# Mutating a nanobody against a DUF86 protein

The surface covered by this nanobody was a mostly helical face of a DUF86 domain-containing protein from Micrococcales, with charged side chains scattered among hydrophobic ones. All structures were computed, and each effect rests on a model's assessment of the interface rather than on measurement.

Target sequence: MTGAEALAARYGERAVQSLRDLVTHCETAARLVARGRQAYDADEMLFHAAKSIIARAGECVDRLDKAGTGLPGDHPELELRQLKDARNFVTHTYDRVDPSMVWDMLAIDLPRVATRVREILTRGDQA

Starting nanobody: QVQLVESGGRLVQTGGSLRLSCAASGDISSIGIMGWFRQAPGKEREFVAAIDLSDGKGYYADSVAGRFTISRDNAKNTVALQMNSLKPEDTAIYYCAAREVGRWFARFQYWGQGTQVTVSS

This is the structural model for those sequences.
């Protein structure tokens, strides 16, 4: 039984899909980061794209919360609450948010979330 | 409060290697991530590498991936950056930085003084 099958049995198929969608957004962030910091600094469209990626990642956490599964609380190592808080900050201060902070989220924090989510999808919800 | 002290910056030739070290002291129990940033003349400070202290996993900027390795020595509260295959573009002041557990959208709170790395042709 895969980790995804175990998570689906415990939290439902929609929760697993929300985790997969979250990983997909983190992978989009990685492609943006691969363009390099100089390109990011020179092109305001990449800054807006980075903020949009964080918003979409936060929506995945919203779906997990709305489903009432308890998954974010059961898995604090995924830091899903921190992601949701960061999304809320970015969306409420949109034009005033520091582009360097947004870059650091994409370059550091989203890869960490993706790594942790991939791990539980392969190993299950209990290590 | 947390204090960070970098060491190891010096002049090296293109293709050479260098190891930077960062010693952390003070109330370090709350630190979740340590890492390295760099700033070249006339450029903004940029992320180089970070290590997640909960699992020891390293994360790297694309410009250094495969050439730099971040590691930690828990016994000495030290984080190191091994830099191989150095290029003139790596010339910068390198700063050690630390961030508390769970503080995603806070800037890194603690910073060292910086150590100069110069890569000559």
């Amino acid at each position: 039984m895969t980790g995804a099958e175990a998570l689906a049995a415990r939290y439902g198929e929609r929760a697993v899909q929300s985790l997969r969608d979250l990983v997909t957004h983190c992978e989009t962030a990685a492609r943006l980061v691969a363009r390099g910091r100089q390109a990011y600094d020179a092109d305001e469209m990449l800054f807006h794209a980075a903020k949009s990626i964080i918003a979409r990642a936060g929506e995945c956490v919203d779906r997990l919360d709305k489903a009432g599964t308890g998954l974010p609380g059961d898995h604090p190592e995924l830091e899903l609450r921190q992601l949701k808080d960061a999304r809320n900050f970015v969306t409420h201060t949109y034009d005033r948010v520091d582009p360097s902070m947004v870059w650091d989220m994409l370059a550091i924090d989203l890869p960490r979330v993706a790594t942790r989510v991939r791990e539980i999808l392969t190993r299950g919800d209990q290590a | 409060q947390v204090q960070l002290v970098e060491s190891g910056g010096r002049l090296v030739q293109t293709g050479g290697s260098l190891r930077l070290s960062c010693a952390a002291s003070g109330d370090i129990s709350s630190i979740g991530i340590m890492g390295w940033f760099r700033q070249a003349p006339g450029k903004e400070r940029e992320f180089v590498a970070a290590i997640d202290l909960s699992d020891g996993k390293g994360y790297y900027a694309d410009s250094v991936a495969g050439r730099f390795t971040i590691s930690r020595d828990n016994a000495k509260n030290t984080v190191a950056l091994q830099m191989n295959s150095l290029k003139p573009e790596d010339t910068a002041i390198y700063y050690c930085a630390a961030r508390e557990v769970g503080r995603w959208f806070a800037r890194f709170q603690y910073w060292g003084q910086g150590t100069q790395v110069t890569v000559s042709s």

Residues are numbered sequentially along each chain, not by an antibody scheme. Each round mutated the reference, the best design up to that point.

## Round 1: tryptophan 104 to histidine, phenylalanine 105 to lysine

In the binder's CDR3 loop, Trp104 hydrogen-bonded to target Glu79 and lay against residues including Leu83 and Val113, while Phe105 touched target Ala86, Phe89 and Met101. Predicted binding was greatly reduced, and no reliable pose emerged. Replacing both aromatics with polar residues probably sacrificed hydrophobic packing.

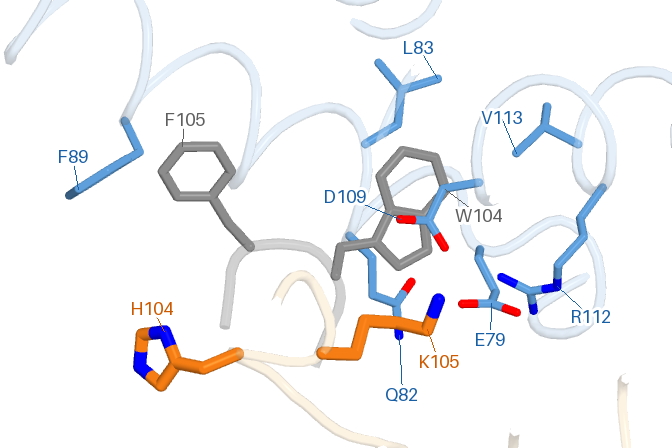
Tryptophan 104 to histidine and phenylalanine 105 to lysine, overlaid on the earlier pose near target Glu79 and Phe89 (old side chains gray, new orange, target blue). In every panel, a dashed line is a polar contact in that particular model; only those that persist from model to model count as bonds in the text.

## Round 2: arginine 99 to histidine

Arg99 in CDR3 formed a salt bridge with target Asp109, close to target Arg112. Predicted affinity decreased sharply, leaving the pose uncertain. Histidine, shorter and mostly neutral, probably could not sustain the bridge.

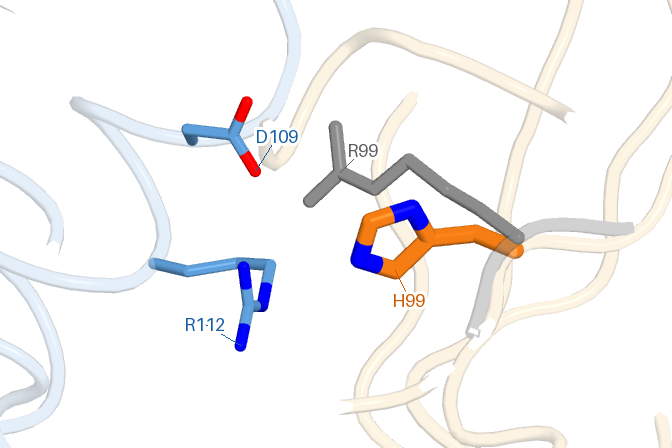
Arginine 99 to histidine, overlaid on the earlier pose beside target Asp109 and Arg112.

## Round 3: tyrosine 59 to aspartate, phenylalanine 105 to methionine

Tyr59 in CDR2 rested on target Pro111 and Arg112, and Phe105 on the hydrophobic patch around target Phe89. This variant was a far poorer predicted binder, without a dependable pose. Losing either ring could have been responsible.

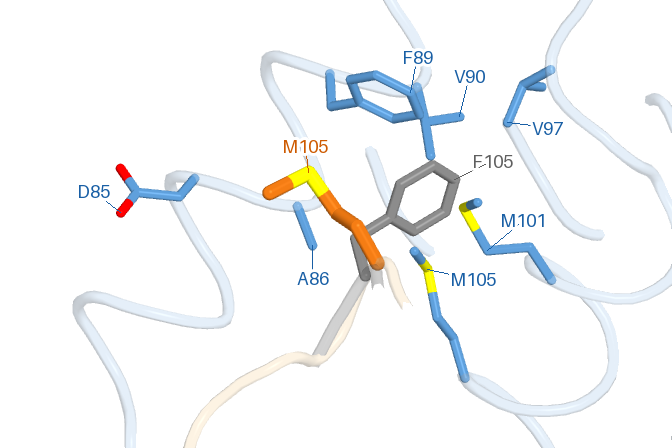
Phenylalanine 105 to methionine, with target Ala86, Phe89 and Met101.

## Round 4: aspartate 52 to glutamate

Asp52 in CDR2 formed salt bridges with target Arg112 and Arg116. Predicted binding was much reduced. Glutamate kept both bridges, but the binder's Ile33 lost contact with Arg112 and its Ser54 with Arg116. The longer side chain may have disturbed its neighbours' fit.

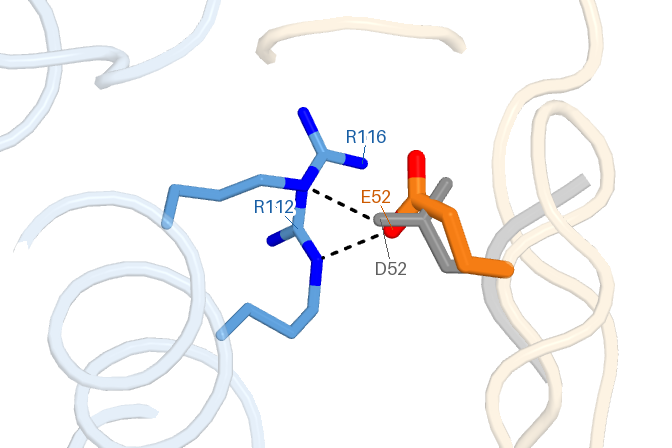
Aspartate 52 to glutamate, with target Arg112 and Arg116.

## Round 5: serine 54 to arginine

Ser54 in CDR2 hydrogen-bonded to target Arg116. Predicted binding was essentially unchanged, and the reference stayed. Arginine bridged to target Glu79 and leaned on Arg116, but repulsion from Arg112 and Arg116 may have cancelled the gain.

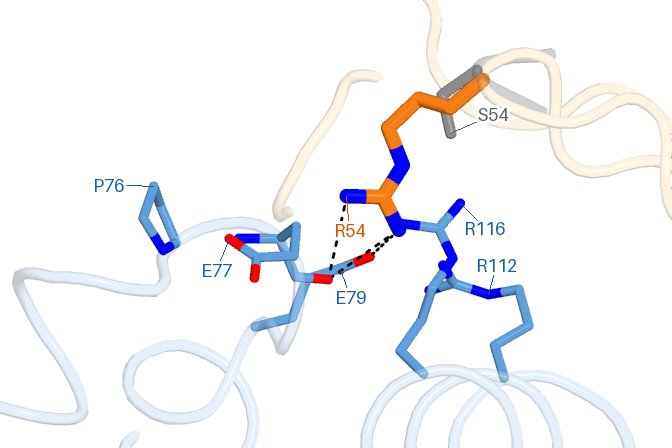
Serine 54 to arginine, with target Glu79, Arg112 and Arg116.

## Round 6: isoleucine 33 to tryptophan, tryptophan 104 to valine

Ile33 in CDR1 touched target Arg112, and Trp104 reached from target Glu79 to Val113. Predicted affinity decreased steeply, with no trustworthy pose. Crowding at position 33 or lost packing at 104 could explain this.

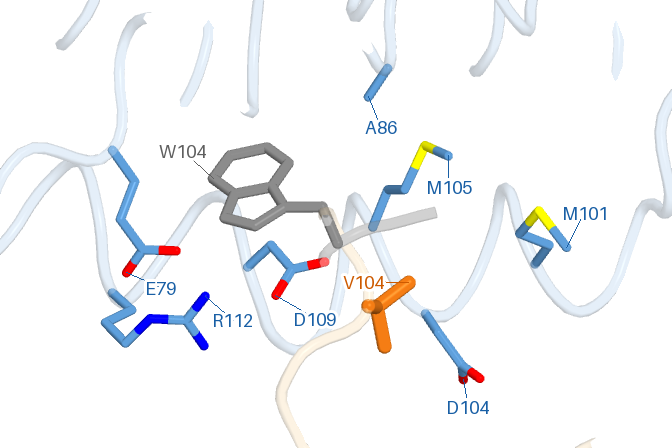
Tryptophan 104 to valine, with target Glu79, Asp109 and Arg112.

## Round 7: tyrosine 59 to phenylalanine

The binder's Tyr59 covered target Pro111 and Arg112. The mutant was a much poorer predicted binder, and its placement was uncertain. Only a hydroxyl had been removed, so that group appeared to matter, although the contacts did not show why.

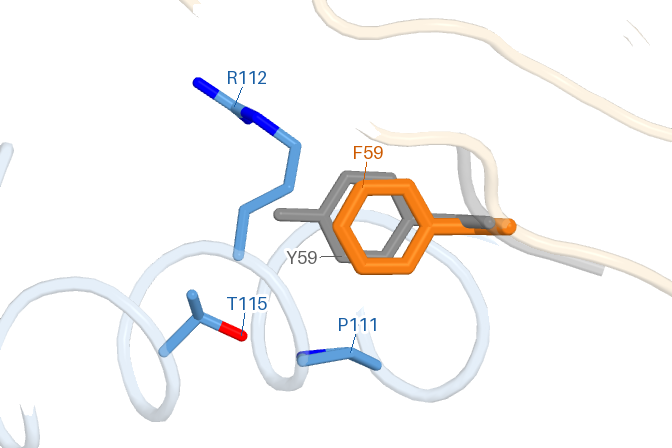
Tyrosine 59 to phenylalanine, with target Pro111, Arg112 and Thr115.

## Round 8: tyrosine 59 to phenylalanine, alanine 106 to serine

The same tyrosine mutation was paired with one at Ala106, a CDR3 residue without steady target contact. Predicted binding was again greatly reduced. Phe59 still lay on target Pro111 and Arg112, while Ser106 grazed target Met101, which the binder's Phe105 no longer touched. Ring packing alone seemed insufficient at position 59.

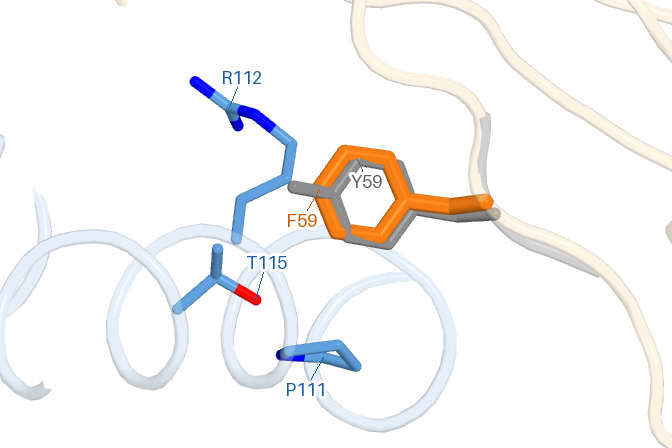
Tyrosine 59 to phenylalanine in the double mutant, beside target Pro111 and Arg112.

## Round 9: phenylalanine 105 to leucine

The binder's Phe105 contacted target Ala86, Phe89 and Met101. Predicted affinity stayed about level, and the mutation was not kept. Leucine held the first two contacts, suggesting that a bulky aliphatic group could substitute for the ring in this pose.

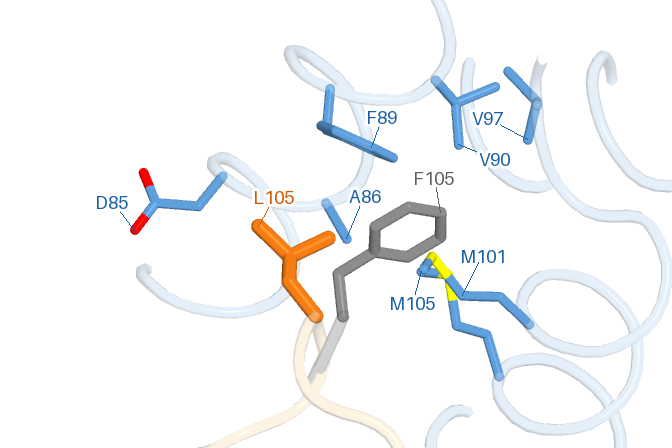
Phenylalanine 105 to leucine, with target Ala86, Phe89 and Met101.

## Round 10: isoleucine 33 to alanine

The binder's Ile33 sat against target Arg112. Predicted affinity decreased greatly, and the model found no convincing pose. Alanine was probably too small to support the arginine's long side chain.

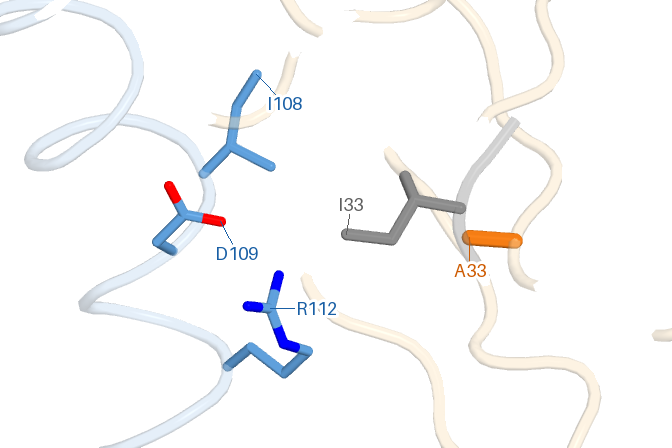
Isoleucine 33 to alanine, with target Ile108, Asp109 and Arg112.

## Round 11: lysine 57 to isoleucine, tryptophan 104 to glutamine

Lys57 in CDR2 touched target Thr115, while Trp104 lay against target Glu79, Gln82, Leu83 and Val113. The pair gave a better predicted binder and became the reference.

Ile57 only brushed target Thr115 and Glu119. Gln104 touched target Glu79 and hydrogen-bonded to Gln82. The binder's Phe105 left target Met101 for Gln82 and Leu83, and its backbone hydrogen-bonded to Asp109. It apparently took over space vacated by tryptophan, though neither mutation was tested alone.

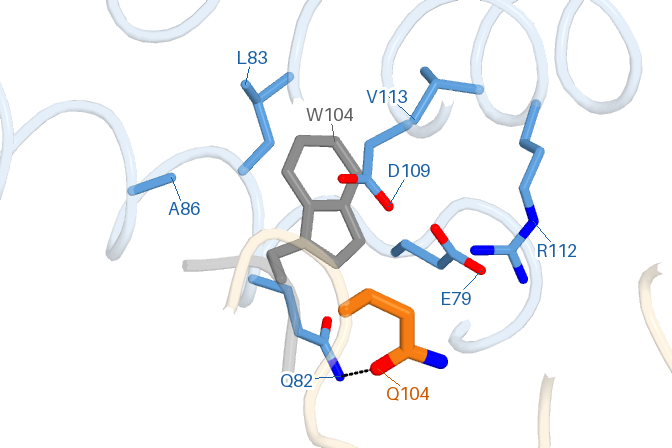
Tryptophan 104 to glutamine, with target Glu79, Gln82 and Leu83.

## Round 12: valine 101 to lysine

Val101 in CDR3 had no steady contact with the target. Predicted binding was improved, and the mutation was carried forward. Lysine made no lasting contact either, so the contacts left the gain unexplained.

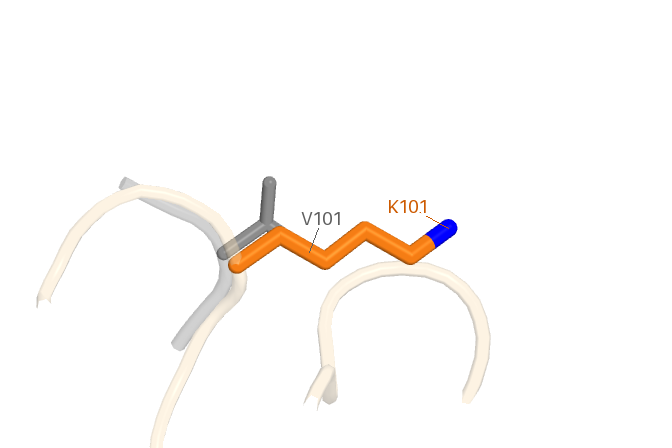
Valine 101 to lysine, with no target residue near enough to draw.

## Round 13: arginine 107 to alanine

Arg107 in CDR3 formed a salt bridge with target Asp98 and rested on target Met101. Predicted affinity decreased. Alanine only skimmed Met101, presumably lacking the reach and charge for more.

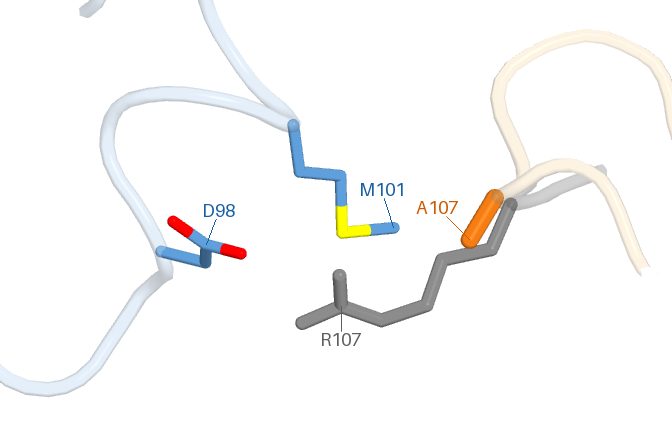
Arginine 107 to alanine, with target Asp98 and Met101.

## Round 14: aspartate 52 to glutamine, phenylalanine 105 to asparagine

The binder's Asp52 bridged target Arg112 and Arg116, and its Phe105 now nestled among target residues including Leu83, Ala86 and Val113. Predicted binding was severely reduced, with no credible pose. Losing the charge, the hydrophobic anchor or both probably accounted for it.

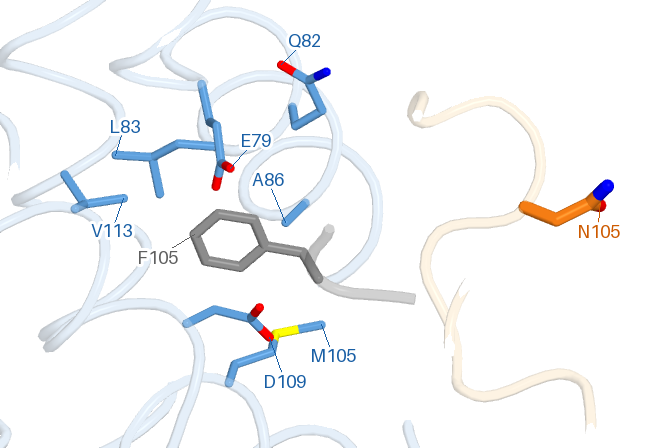
Phenylalanine 105 to asparagine, overlaid on the earlier pose near target Leu83, Ala86 and Val113.

## Round 15: aspartate 52 to serine

The binder's Asp52 was paired with target Arg112 and Arg116. The serine variant was a far poorer predicted binder and could not be placed reliably. Together with round 4, this suggested that the position needed both aspartate's charge and its length.

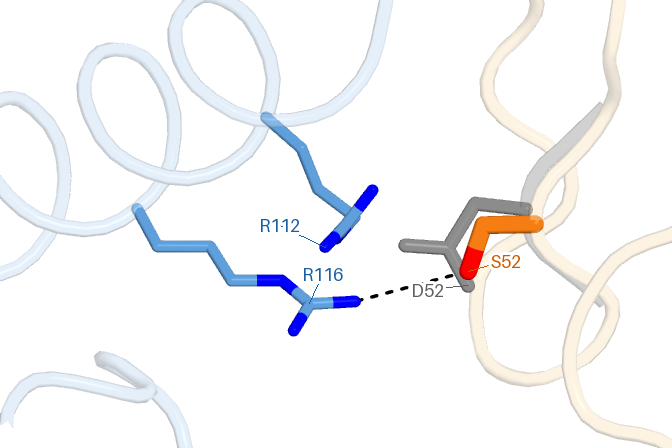
Aspartate 52 to serine, with target Arg112 and Arg116.

## Round 16: arginine 103 to glycine

Arg103 in CDR3 made no persistent target contact. Predicted affinity increased, and this design became the reference.

Gly103 scarcely touched target Gln82, but other binder residues shifted. Asp55 bridged to target Arg116, Ala106 met target Met101, and Phe105 replaced Gln104 against target Glu79 while losing its backbone bond to Asp109. Glycine's flexibility may have let the loop settle more comfortably.

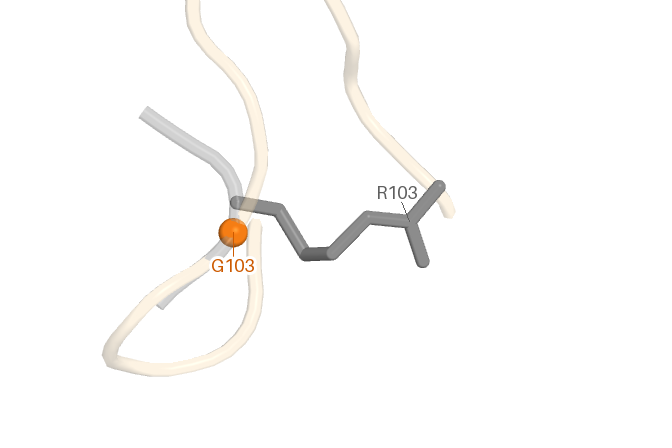
Arginine 103 to glycine, with no target residue within drawing range.

## Round 17: alanine 106 to lysine

The binder's Ala106 now lay against target Met101 and Met105, its backbone hydrogen-bonded to target Asp109. Predicted binding was reduced. Lysine kept only a glancing contact with Met101, and the binder's Ile33 came away from target Arg112. A long, charged side chain probably fitted poorly against the methionines.

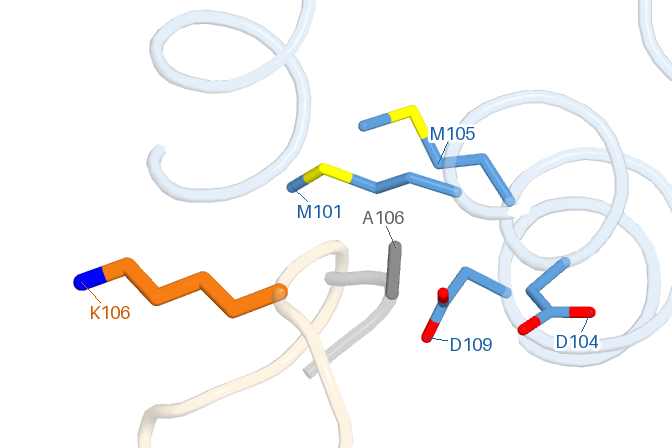
Alanine 106 to lysine, with target Met101, Met105 and Asp109.

## Round 18: serine 54 to lysine, glycine 103 to alanine

The binder's Ser54 hydrogen-bonded to target Arg116, and its Gly103 grazed target Gln82. The result was a poorer predicted binder. Lys54 placed a positive charge beside Arg116 without the Glu79 bridge that arginine had made, while Ala103 still grazed Gln82. Repulsion or a stiffer loop could have been the cause.

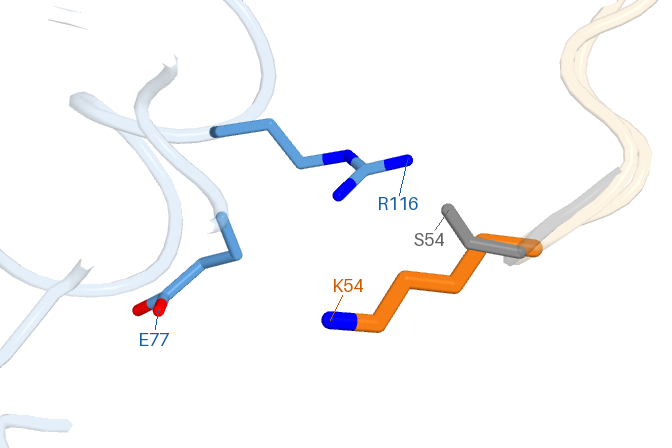
Serine 54 to lysine, with target Glu77 and Arg116.

## The final design

The best design came from round 16 and carried lysine 57 to isoleucine, valine 101 to lysine, arginine 103 to glycine and tryptophan 104 to glutamine. It was a far better predicted binder than the starting nanobody, with a confidently modelled interface.

Final nanobody: QVQLVESGGRLVQTGGSLRLSCAASGDISSIGIMGWFRQAPGKEREFVAAIDLSDGIGYYADSVAGRFTISRDNAKNTVALQMNSLKPEDTAIYYCAAREKGGQFARFQYWGQGTQVTVSS

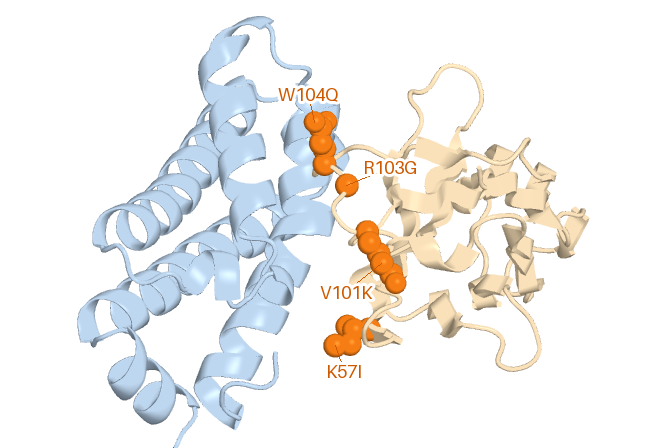
The final complex, with the target pale blue, the binder pale orange and mutated side chains as orange spheres.

## What this target wants from a binder

Around target Arg112 and Arg116, the predictions favored a precise fit: a short acid at binder position 52, isoleucine's bulk at 33 and tyrosine at 59, supported by Ser54 and Asp55. Framework residues also made contacts, Glu44 with target Arg37 and Phe47 with target Ala107 and Ile108, though neither was tested.

In CDR3, they favored arginine at 99 for target Asp109, a bulky hydrophobic residue at 105 against target Leu83, Ala86 and Val113, and alanine at 106 and arginine at 107 beside target Met101. Lys101 and Gly103 helped with little or no direct contact, while Gln104 and Ile57 were supported only as a pair.

The predictions argued against lengthening or neutralizing the binder's Asp52, shrinking Ile33, removing the Tyr59 hydroxyl, replacing Arg99 or Arg107 with shorter, uncharged residues, or putting lysine at 106. Polar residues at 105 also looked unfavorable, though they were only tried alongside other mutations.